The starting design was a 64-residue minibinder of three helices, modelled against a VCBS repeat-containing protein from an Alphaproteobacteria bacterium. It lay across a target helix and the loops on either side.

Target sequence: MPYAAQTAYGMEMLNFEKQISPTALILMSNYVQKNLEMNMENFKAVEIDLNRDGLNEYIIRQKKCYGGEQACTYYILAESRGNMVLLGKIRARNLALGGSYTYGVQDILAFQSNNNDYEYDIFIWDPPSKMYILKRQTAG

Starting binder sequence: MSAKVREAERRFEAILNMIQAGADLGEVYRLFDELMRMVNSYPPEEREEALRRMKRRAIERAGQ

A model of the two together, with the target as the first chain:
Amino acid sequence: MPYAAQTAYGMEMLNFEKQISPTALILMSNYVQKNLEMNMENFKAVEIDLNRDGLNEYIIRQKKCYGGEQACTYYILAESRGNMVLLGKIRARNLALGGSYTYGVQDILAFQSNNNDYEYDIFIWDPPSKMYILKRQTAG
Amino acid sequence: MSAKVREAERRFEAILNMIQAGADLGEVYRLFDELMRMVNSYPPEEREEALRRMKRRAIERAGQ
């Protein structure tokens, strides 16, 4: 039987090796130092436009994701009034962008295991809380 | 402009030059952490002025 291609669902990988704009770096470093009591050096970051409005949002994670479940904490951030504000906090081994949008904001896929790259949690934008939340699955 | 604010701008400009030259991200982040800790240790008026000037400079460089 032919293998079902999960990449046909429009997954987008995150590139943490590209430069972040210097204006975002100022705000991001301040967020990390003030709110997490850590250094930006301990993080990786990516710029991404999650809602197709032409303005970037940011996803950061610590470099150190070793140990037990090997889960990393990812922080989704946006600039608002000269500060970074938190849009989501997701624990996962890896993240990818989904092919679907919820209320105009791109879904985020959270992979929890190395052994099953096709099993993942889906986080969706929730306008009332202004946060990404875990999608409730309908009974099958 | 205070000597502290001038020093912060000078260091930030050096980091911007490193970014433009394609410097290693880890080194850029490390130097930026040092700069931000120095700036955040300033008296409030100097801290806010330094941050304002750094942000303005970053915007100017992006619009070059």

Binder helix 2 supplied most of the interface. Its Tyr29, Phe32, Met36 and Asn40 followed the target helix from Leu25 to Gln33, while its Arg30, Asp33 and Arg37 faced the target loop of Asn39, Met40 and Glu41. Binder Ile19 and Leu25 met the other loop, around target Gln19, and helices 1 and 3 closed in on target Pro22, Thr23 and Ile26.

All structures and binding outcomes here were predicted by computer, not measured. At each step, replacements were made in the best design so far, called the template, and judged against it.

## Step 1: Positions 33 and 37

Changing binder aspartate 33 to serine and arginine 37 to asparagine improved predicted binding. Asp33 had hydrogen-bonded to the backbone of target Met40 and Glu41, but held its negative charge near that of Glu41. Ser33 kept those bonds without the charge, which may have eased repulsion. Position 37 switched its hydrogen bond from target Asn39 to Gln33. Neither replacement could be credited alone, and both entered the template.

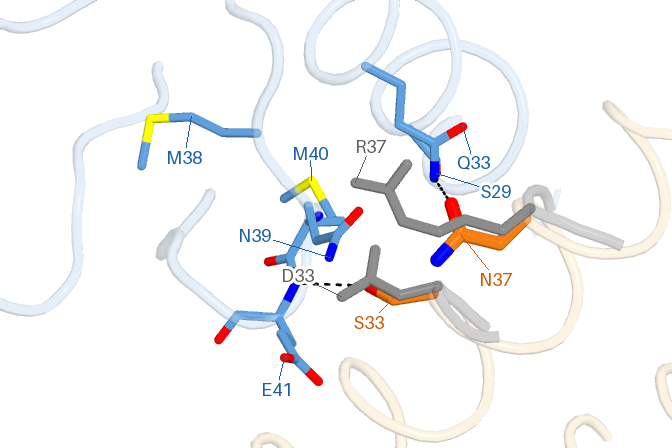
Aspartate 33 to serine and arginine 37 to asparagine near target Gln33, Asn39, Met40 and Glu41, with old side chains gray, new ones orange and target residues blue. Here and below, any dashes link polar atoms that lie close in one sampled model; only those that persist from model to model count as bonds in the text.

## Step 2: Position 30

With arginine 30 changed to glutamine, the binder was predicted to bind worse. Arg30 had rested against target Glu41, which glutamine only grazed. Losing a positive charge beside this acidic loop residue probably contributed, and the template kept arginine.

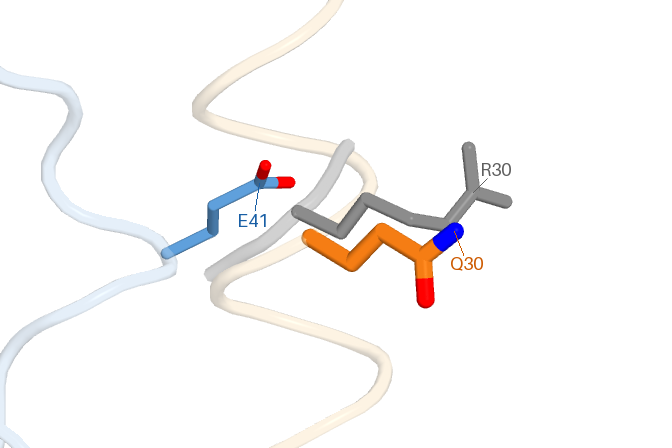
Arginine 30 to glutamine beside target Glu41.

## Step 3: Positions 28 and 37

The helix 2 replacements valine 28 to serine and asparagine 37 to tyrosine came out far behind in the prediction. Val28 had lightly brushed target Gln19 and Leu25, and Asn37 had hydrogen-bonded to target Gln33. The variant could not be placed reliably on the target, so it was unclear which replacement did the damage. Both were dropped.

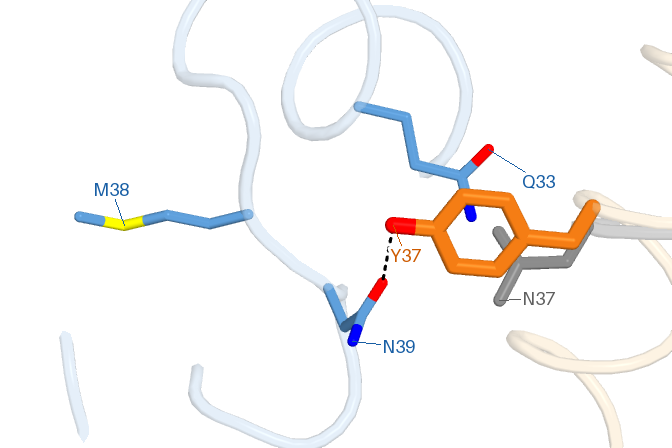
Asparagine 37 to tyrosine near target Gln33, Met38 and Asn39.

## Step 4: Position 40

Changing binder asparagine 40 to tryptophan was predicted to destabilize the complex greatly. A hydrogen bond to target Gln33 gave way to packing against Gln33 and Lys34. A bulky ring apparently made a poor substitute for a hydrogen-bonding amide at this polar end of the target helix, and Asn40 stayed.

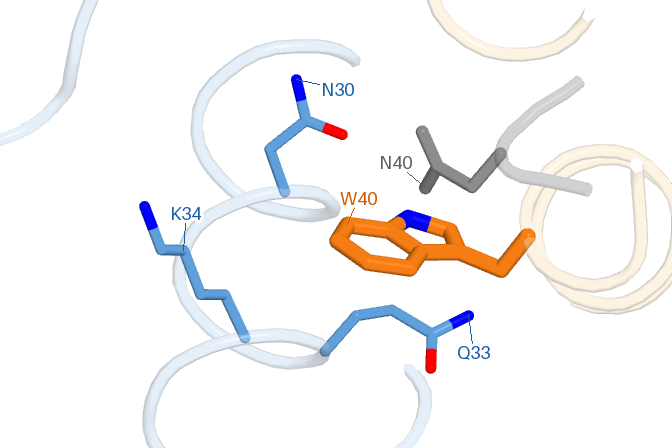
Asparagine 40 to tryptophan near target Asn30, Gln33 and Lys34.

## Step 5: Positions 19 and 36

Isoleucine 19 to glutamate in helix 1, together with methionine 36 to glycine in helix 2, sharply reduced predicted binding. Ile19 had lain against target Gln19 and Met36 against target Ser29, and without them no dependable arrangement emerged. Glycine removes side-chain packing and tends to loosen helices, although the new charge might also have mattered. Neither was kept.

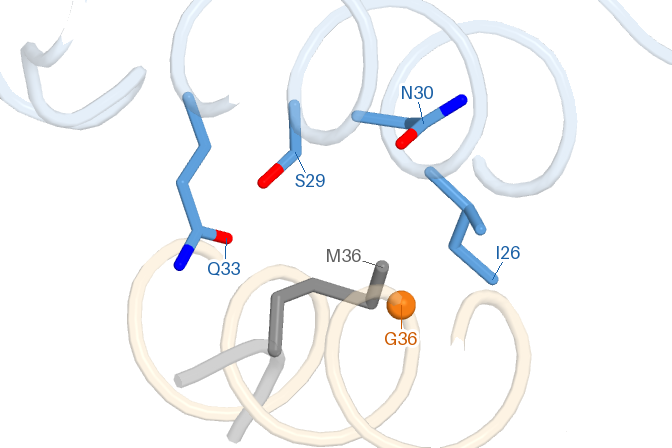
Methionine 36 to glycine near target Ile26, Ser29, Asn30 and Gln33.

## Step 6: Position 32

The binder with phenylalanine 32 changed to tyrosine was predicted to bind far worse. Phe32 had sat at the center of the interface, against target Leu25, Ile26 and Ser29. The variant had no trustworthy placement, but a plausible reading was that this largely nonpolar site could not accommodate the added hydroxyl. The template stood.

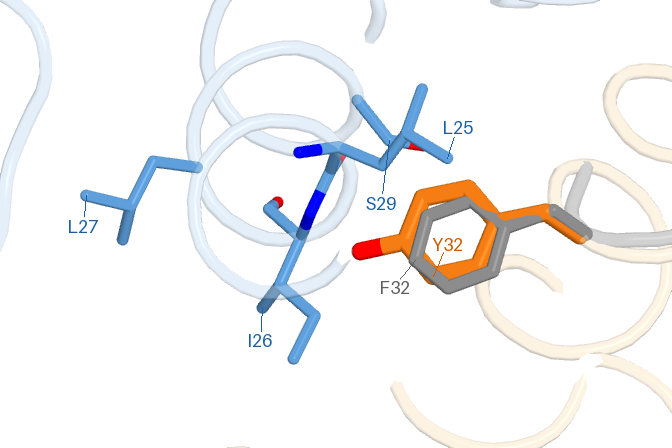
Phenylalanine 32 to tyrosine, overlaid on the earlier design's pose, near target Leu25, Ile26 and Ser29.

## Step 7: Position 36

Binder methionine 36 to alanine came out far behind in the prediction and was discarded. Met36 had packed against target Ser29, whereas the alanine variant found no convincing position. Because alanine suits helices well, the result suggested that the reach of the methionine side chain mattered.

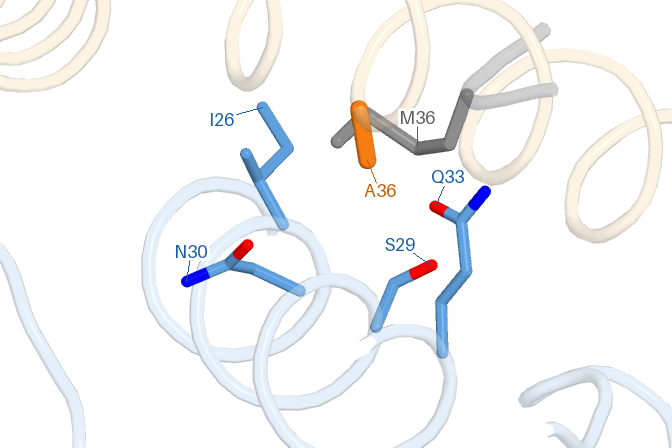
Methionine 36 to alanine near target Ile26, Ser29, Asn30 and Gln33.

## Step 8: Position 29

Changing binder tyrosine 29 to arginine greatly reduced predicted binding. The ring had covered a hydrophobic patch formed by target Leu25, Met40 and Phe43. A flexible, charged side chain probably suited that patch poorly, though the modelled complex was too uncertain to show new contacts. Tyr29 remained.

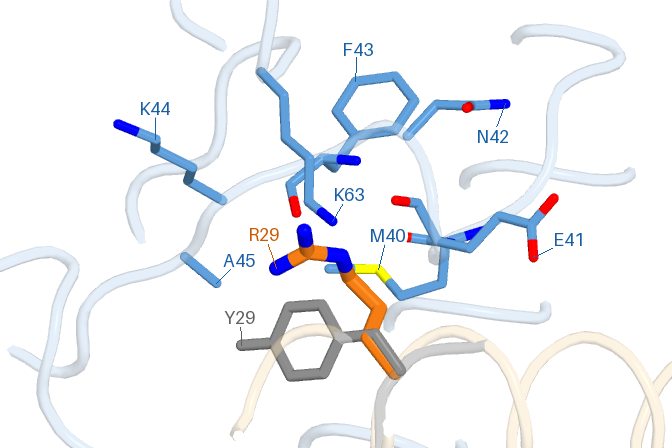
Tyrosine 29 to arginine, overlaid on the earlier design's pose, near target Met40, Glu41 and Phe43.

## Step 9: Position 30

Binder arginine 30 to phenylalanine was predicted to destabilize the complex and was not kept. The ring still lay against target Glu41. Elsewhere, binder Tyr29 lost target Phe43 and binder Ala58 gained target Thr23. Taken with the glutamine result, this suggested that touching Glu41 was not enough and that a complementary charge helped.

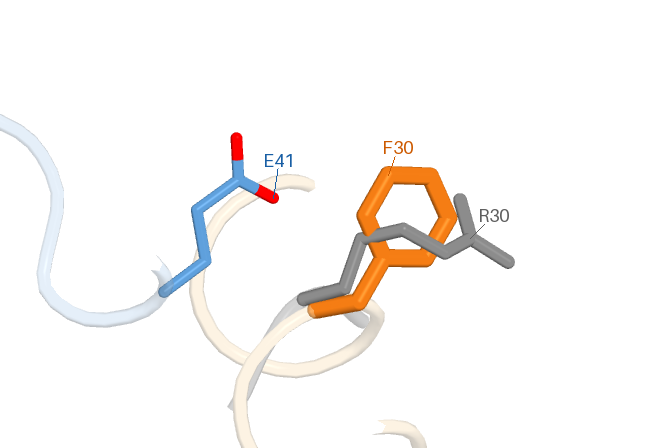
Arginine 30 to phenylalanine beside target Glu41.

## Step 10: Position 55

In helix 3, lysine 55 to leucine left predicted binding essentially unchanged. Lys55 had touched target Ile26. Leucine reached Leu27 as well, and binder Ala58 met target Thr23. The added contacts brought no clear benefit, so the template retained lysine.

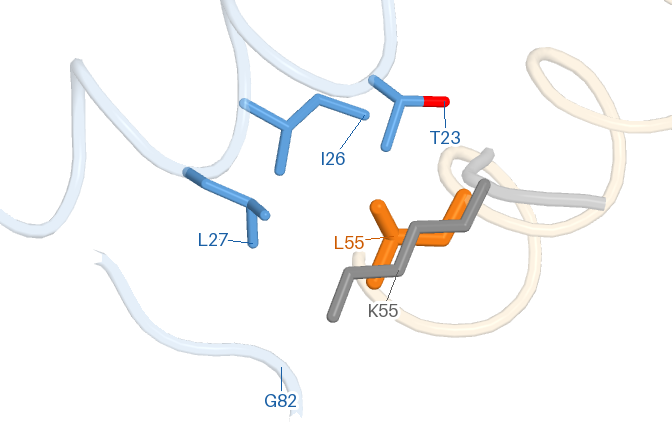
Lysine 55 to leucine near target Thr23, Ile26 and Leu27.

## Step 11: Position 55

With lysine 55 changed to methionine, the binder was predicted to bind far better. Met55 spanned target Thr23, Ile26 and Leu27, and binder Ala58 again met Thr23. Leucine had produced the same contacts except for its own with Thr23, so the flexible, unbranched methionine may simply have fitted this surface more closely. Met55 joined the template.

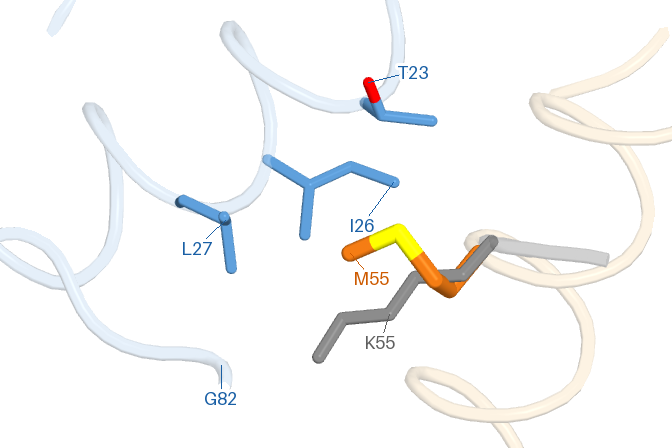
Lysine 55 to methionine near target Thr23, Ile26 and Leu27.

## Step 12: Position 29

Binder tyrosine 29 to glutamine fell far behind in the prediction. Packing against target Leu25 and Met40 disappeared, leaving only a glancing contact with target Lys63. A new hydrogen bond from binder Arg47 to target Asn30 apparently could not make up for the lost hydrophobic cover. The template kept tyrosine.

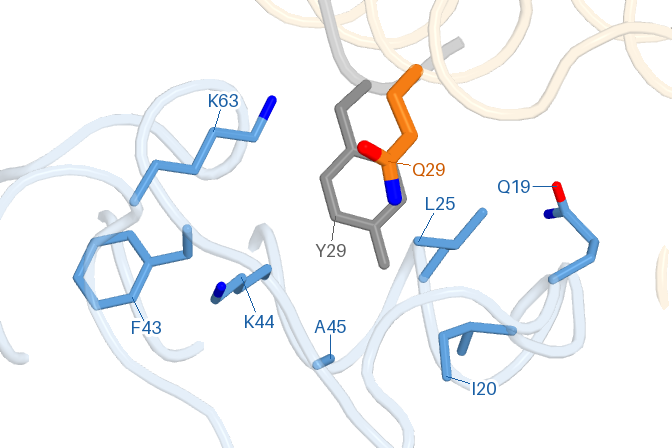
Tyrosine 29 to glutamine near target Leu25, Phe43 and Lys63.

## Step 13: Position 32

Changing binder phenylalanine 32 to methionine was predicted to stabilize the complex. Met32 held on to target Leu25 and Ile26 but gave up Ser29. Along the same helix, binder Arg30, Ser33 and Met36 gained packing against target Glu41, Asn39 and Asn30, respectively. Unlike tyrosine, a pliable nonpolar chain may have let helix 2 settle more snugly. Met32 was carried forward.

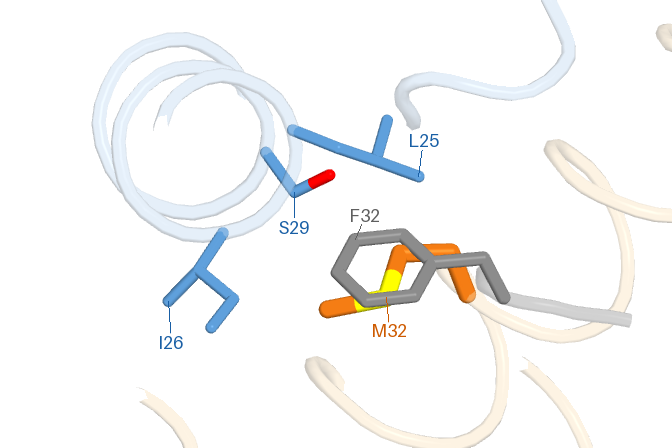
Phenylalanine 32 to methionine near target Leu25, Ile26 and Ser29.

## Step 14: Positions 25 and 36

The binder carrying leucine 25 to valine and methionine 36 to tyrosine was predicted to bind worse. Its Leu25 had lain along target Glu17, Lys18 and Gln19, and its Met36 against target Ser29 and Asn30. The variant sat differently, with Val25 lacking a consistent partner and Tyr36 meeting target Tyr103 and Pro127. Either replacement could have caused the move, and neither was retained.

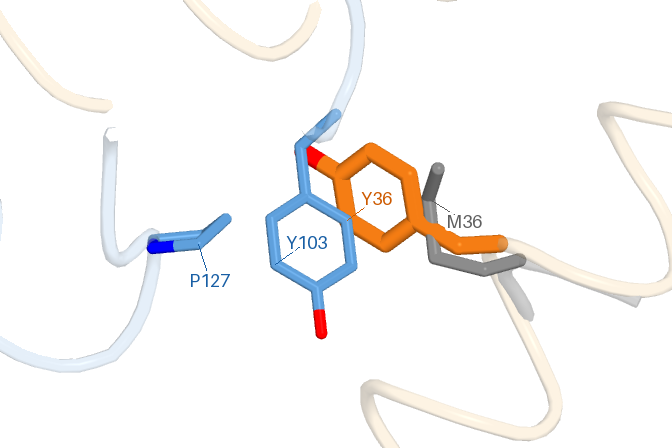
Methionine 36 to tyrosine near target Tyr103 and Pro127, with the old binder overlaid on the new pose.

## Step 15: Positions 40 and 55

Binder asparagine 40 to arginine, combined with methionine 55 to lysine, came out about level in the prediction. Arg40 leaned on target Gln33 in place of the former hydrogen bond, and Gln33 bonded to the backbone of binder Met36. Lys55 lost target Thr23, kept Ile26 and Leu27, and hydrogen-bonded to the backbone of target Gly82. Binder Arg47 also no longer sat near the like charge of target Lys34.

These changes may have offset the loss of methionine, but their effects could not be separated. The template kept Asn40 and Met55.

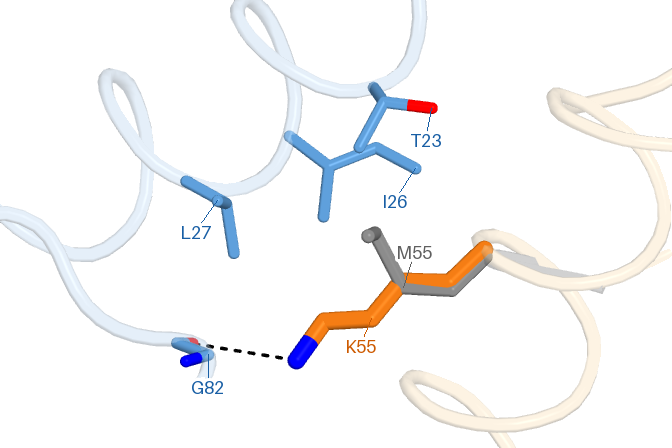
Methionine 55 to lysine near target Thr23, Ile26, Leu27 and Gly82.

## Step 16: Position 33

After binder serine 33 was changed to aspartate, predicted binding was about the same. Ser33 had hydrogen-bonded to the backbone of target Met40 and Glu41, but the binder now adopted another pose, in which Asp33 made no lasting target contact. The contacts did not explain the tie, which cautioned against crediting serine alone for step 1. Ser33 stayed.

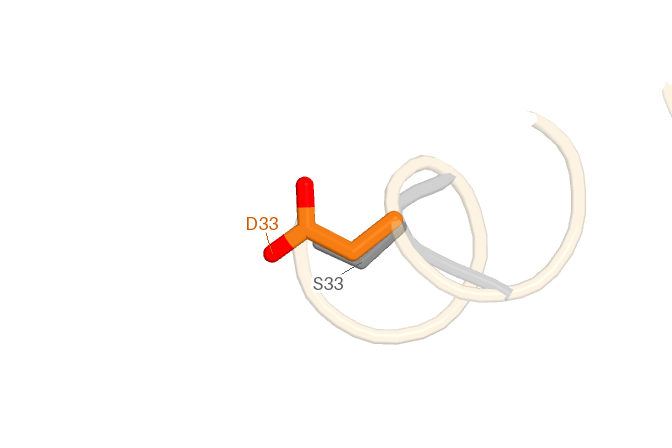
Serine 33 to aspartate, with the old binder overlaid on the new pose and no target residue near enough to draw.

## Step 17: Position 29

Binder tyrosine 29 to tryptophan reduced predicted binding. The larger ring kept target Leu25 and Met40 and added Ile20 and Met28, while binder Val28 gained target Leu25. However, binder Ile19 lost target Gln19, and binder Leu25 lost target Glu17 and Lys18. The extra bulk seemed to buy local packing at the expense of the neighboring loop, and it was not adopted.

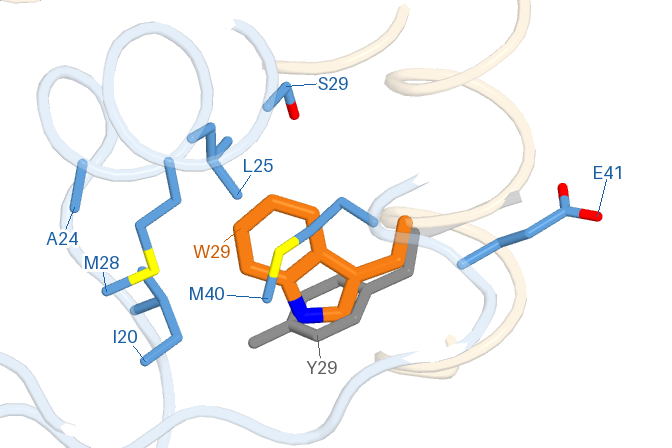
Tyrosine 29 to tryptophan near target Ile20, Leu25, Met28 and Met40.

## Step 18: Positions 29 and 54

Tyrosine 29 to aspartate in helix 2, with methionine 54 to phenylalanine in helix 3, came out behind in the prediction. Tyr29 had covered target Leu25 and Met40, and Met54 had touched target Ile26. The binder shifted, and neither new residue engaged the target consistently. A charge facing the hydrophobic patch was a plausible cause, though it was not isolated. The template was left as it was.

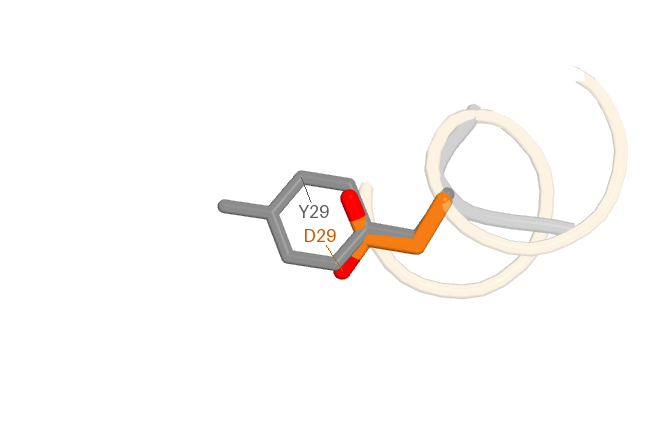
Tyrosine 29 to aspartate, with the old binder overlaid on the new pose and no target residue within drawing range.

## Step 19: Position 47

Changing arginine 47 to tyrosine in helix 3 was predicted to destabilize the complex severely. Arg47 had sat near target Lys34, so the replacement removed an apparent repulsion. Yet the binder took up a different pose, with no stable target contact for Tyr47. The contacts left the value of arginine unexplained, and it stayed in the template.

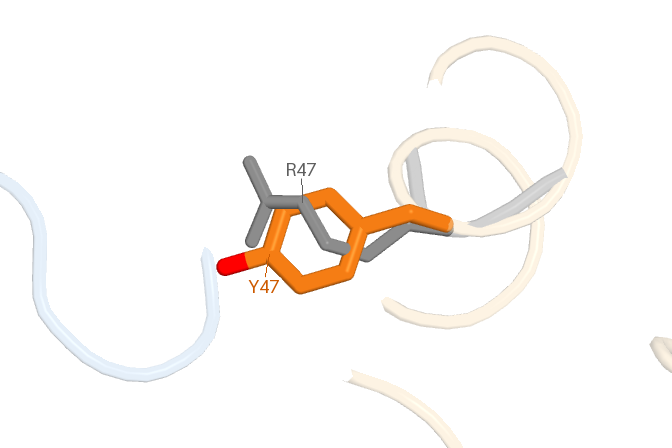
Arginine 47 to tyrosine, with the old binder overlaid on the new pose and no target residue close enough to show.

## The final design and what the target favored

The best design was the template from step 13, predicted to bind far better than the start and modelled with a confident interface. It carried phenylalanine 32 to methionine, aspartate 33 to serine, arginine 37 to asparagine and lysine 55 to methionine.

Final binder sequence: MSAKVREAERRFEAILNMIQAGADLGEVYRLMSELMNMVNSYPPEEREEALRRMMRRAIERAGQ

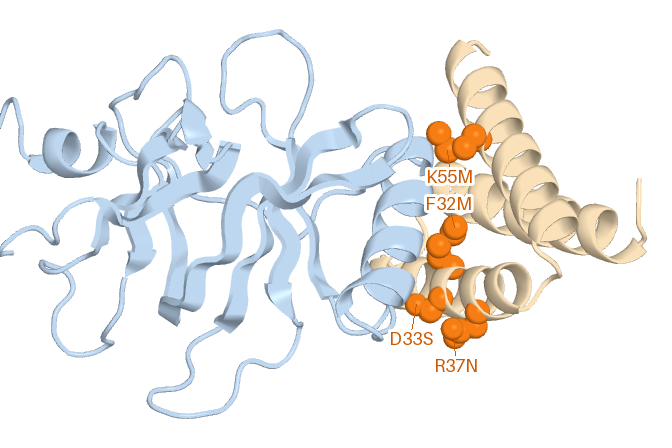
The whole final complex, with the target pale blue, the binder pale orange and side chains that differ from the start as orange spheres.

The predictions favored flexible, nonpolar side chains along the target helix: binder Met32 against target Leu25 and Ile26, Met36 against target Ser29 and Asn30, and Met55 across target Thr23, Ile26 and Leu27. Leucine at 55 brought no gain, and lysine there kept pace only in a later design that also carried Arg40. Over target Leu25 and Met40, they favored tyrosine at binder position 29 above arginine, glutamine or the larger tryptophan.

Around this core, the predictions favored polar partners. These were a positive charge at binder position 30 beside target Glu41, Ser33 and Asn37 as a pair hydrogen-bonding to target Gln33 and the Asn39 to Glu41 loop, and Asn40 at target Gln33. On the binder, they argued against tyrosine at 32, a very short side chain at 36, and the aromatic rings tried at 30, 40 and 47.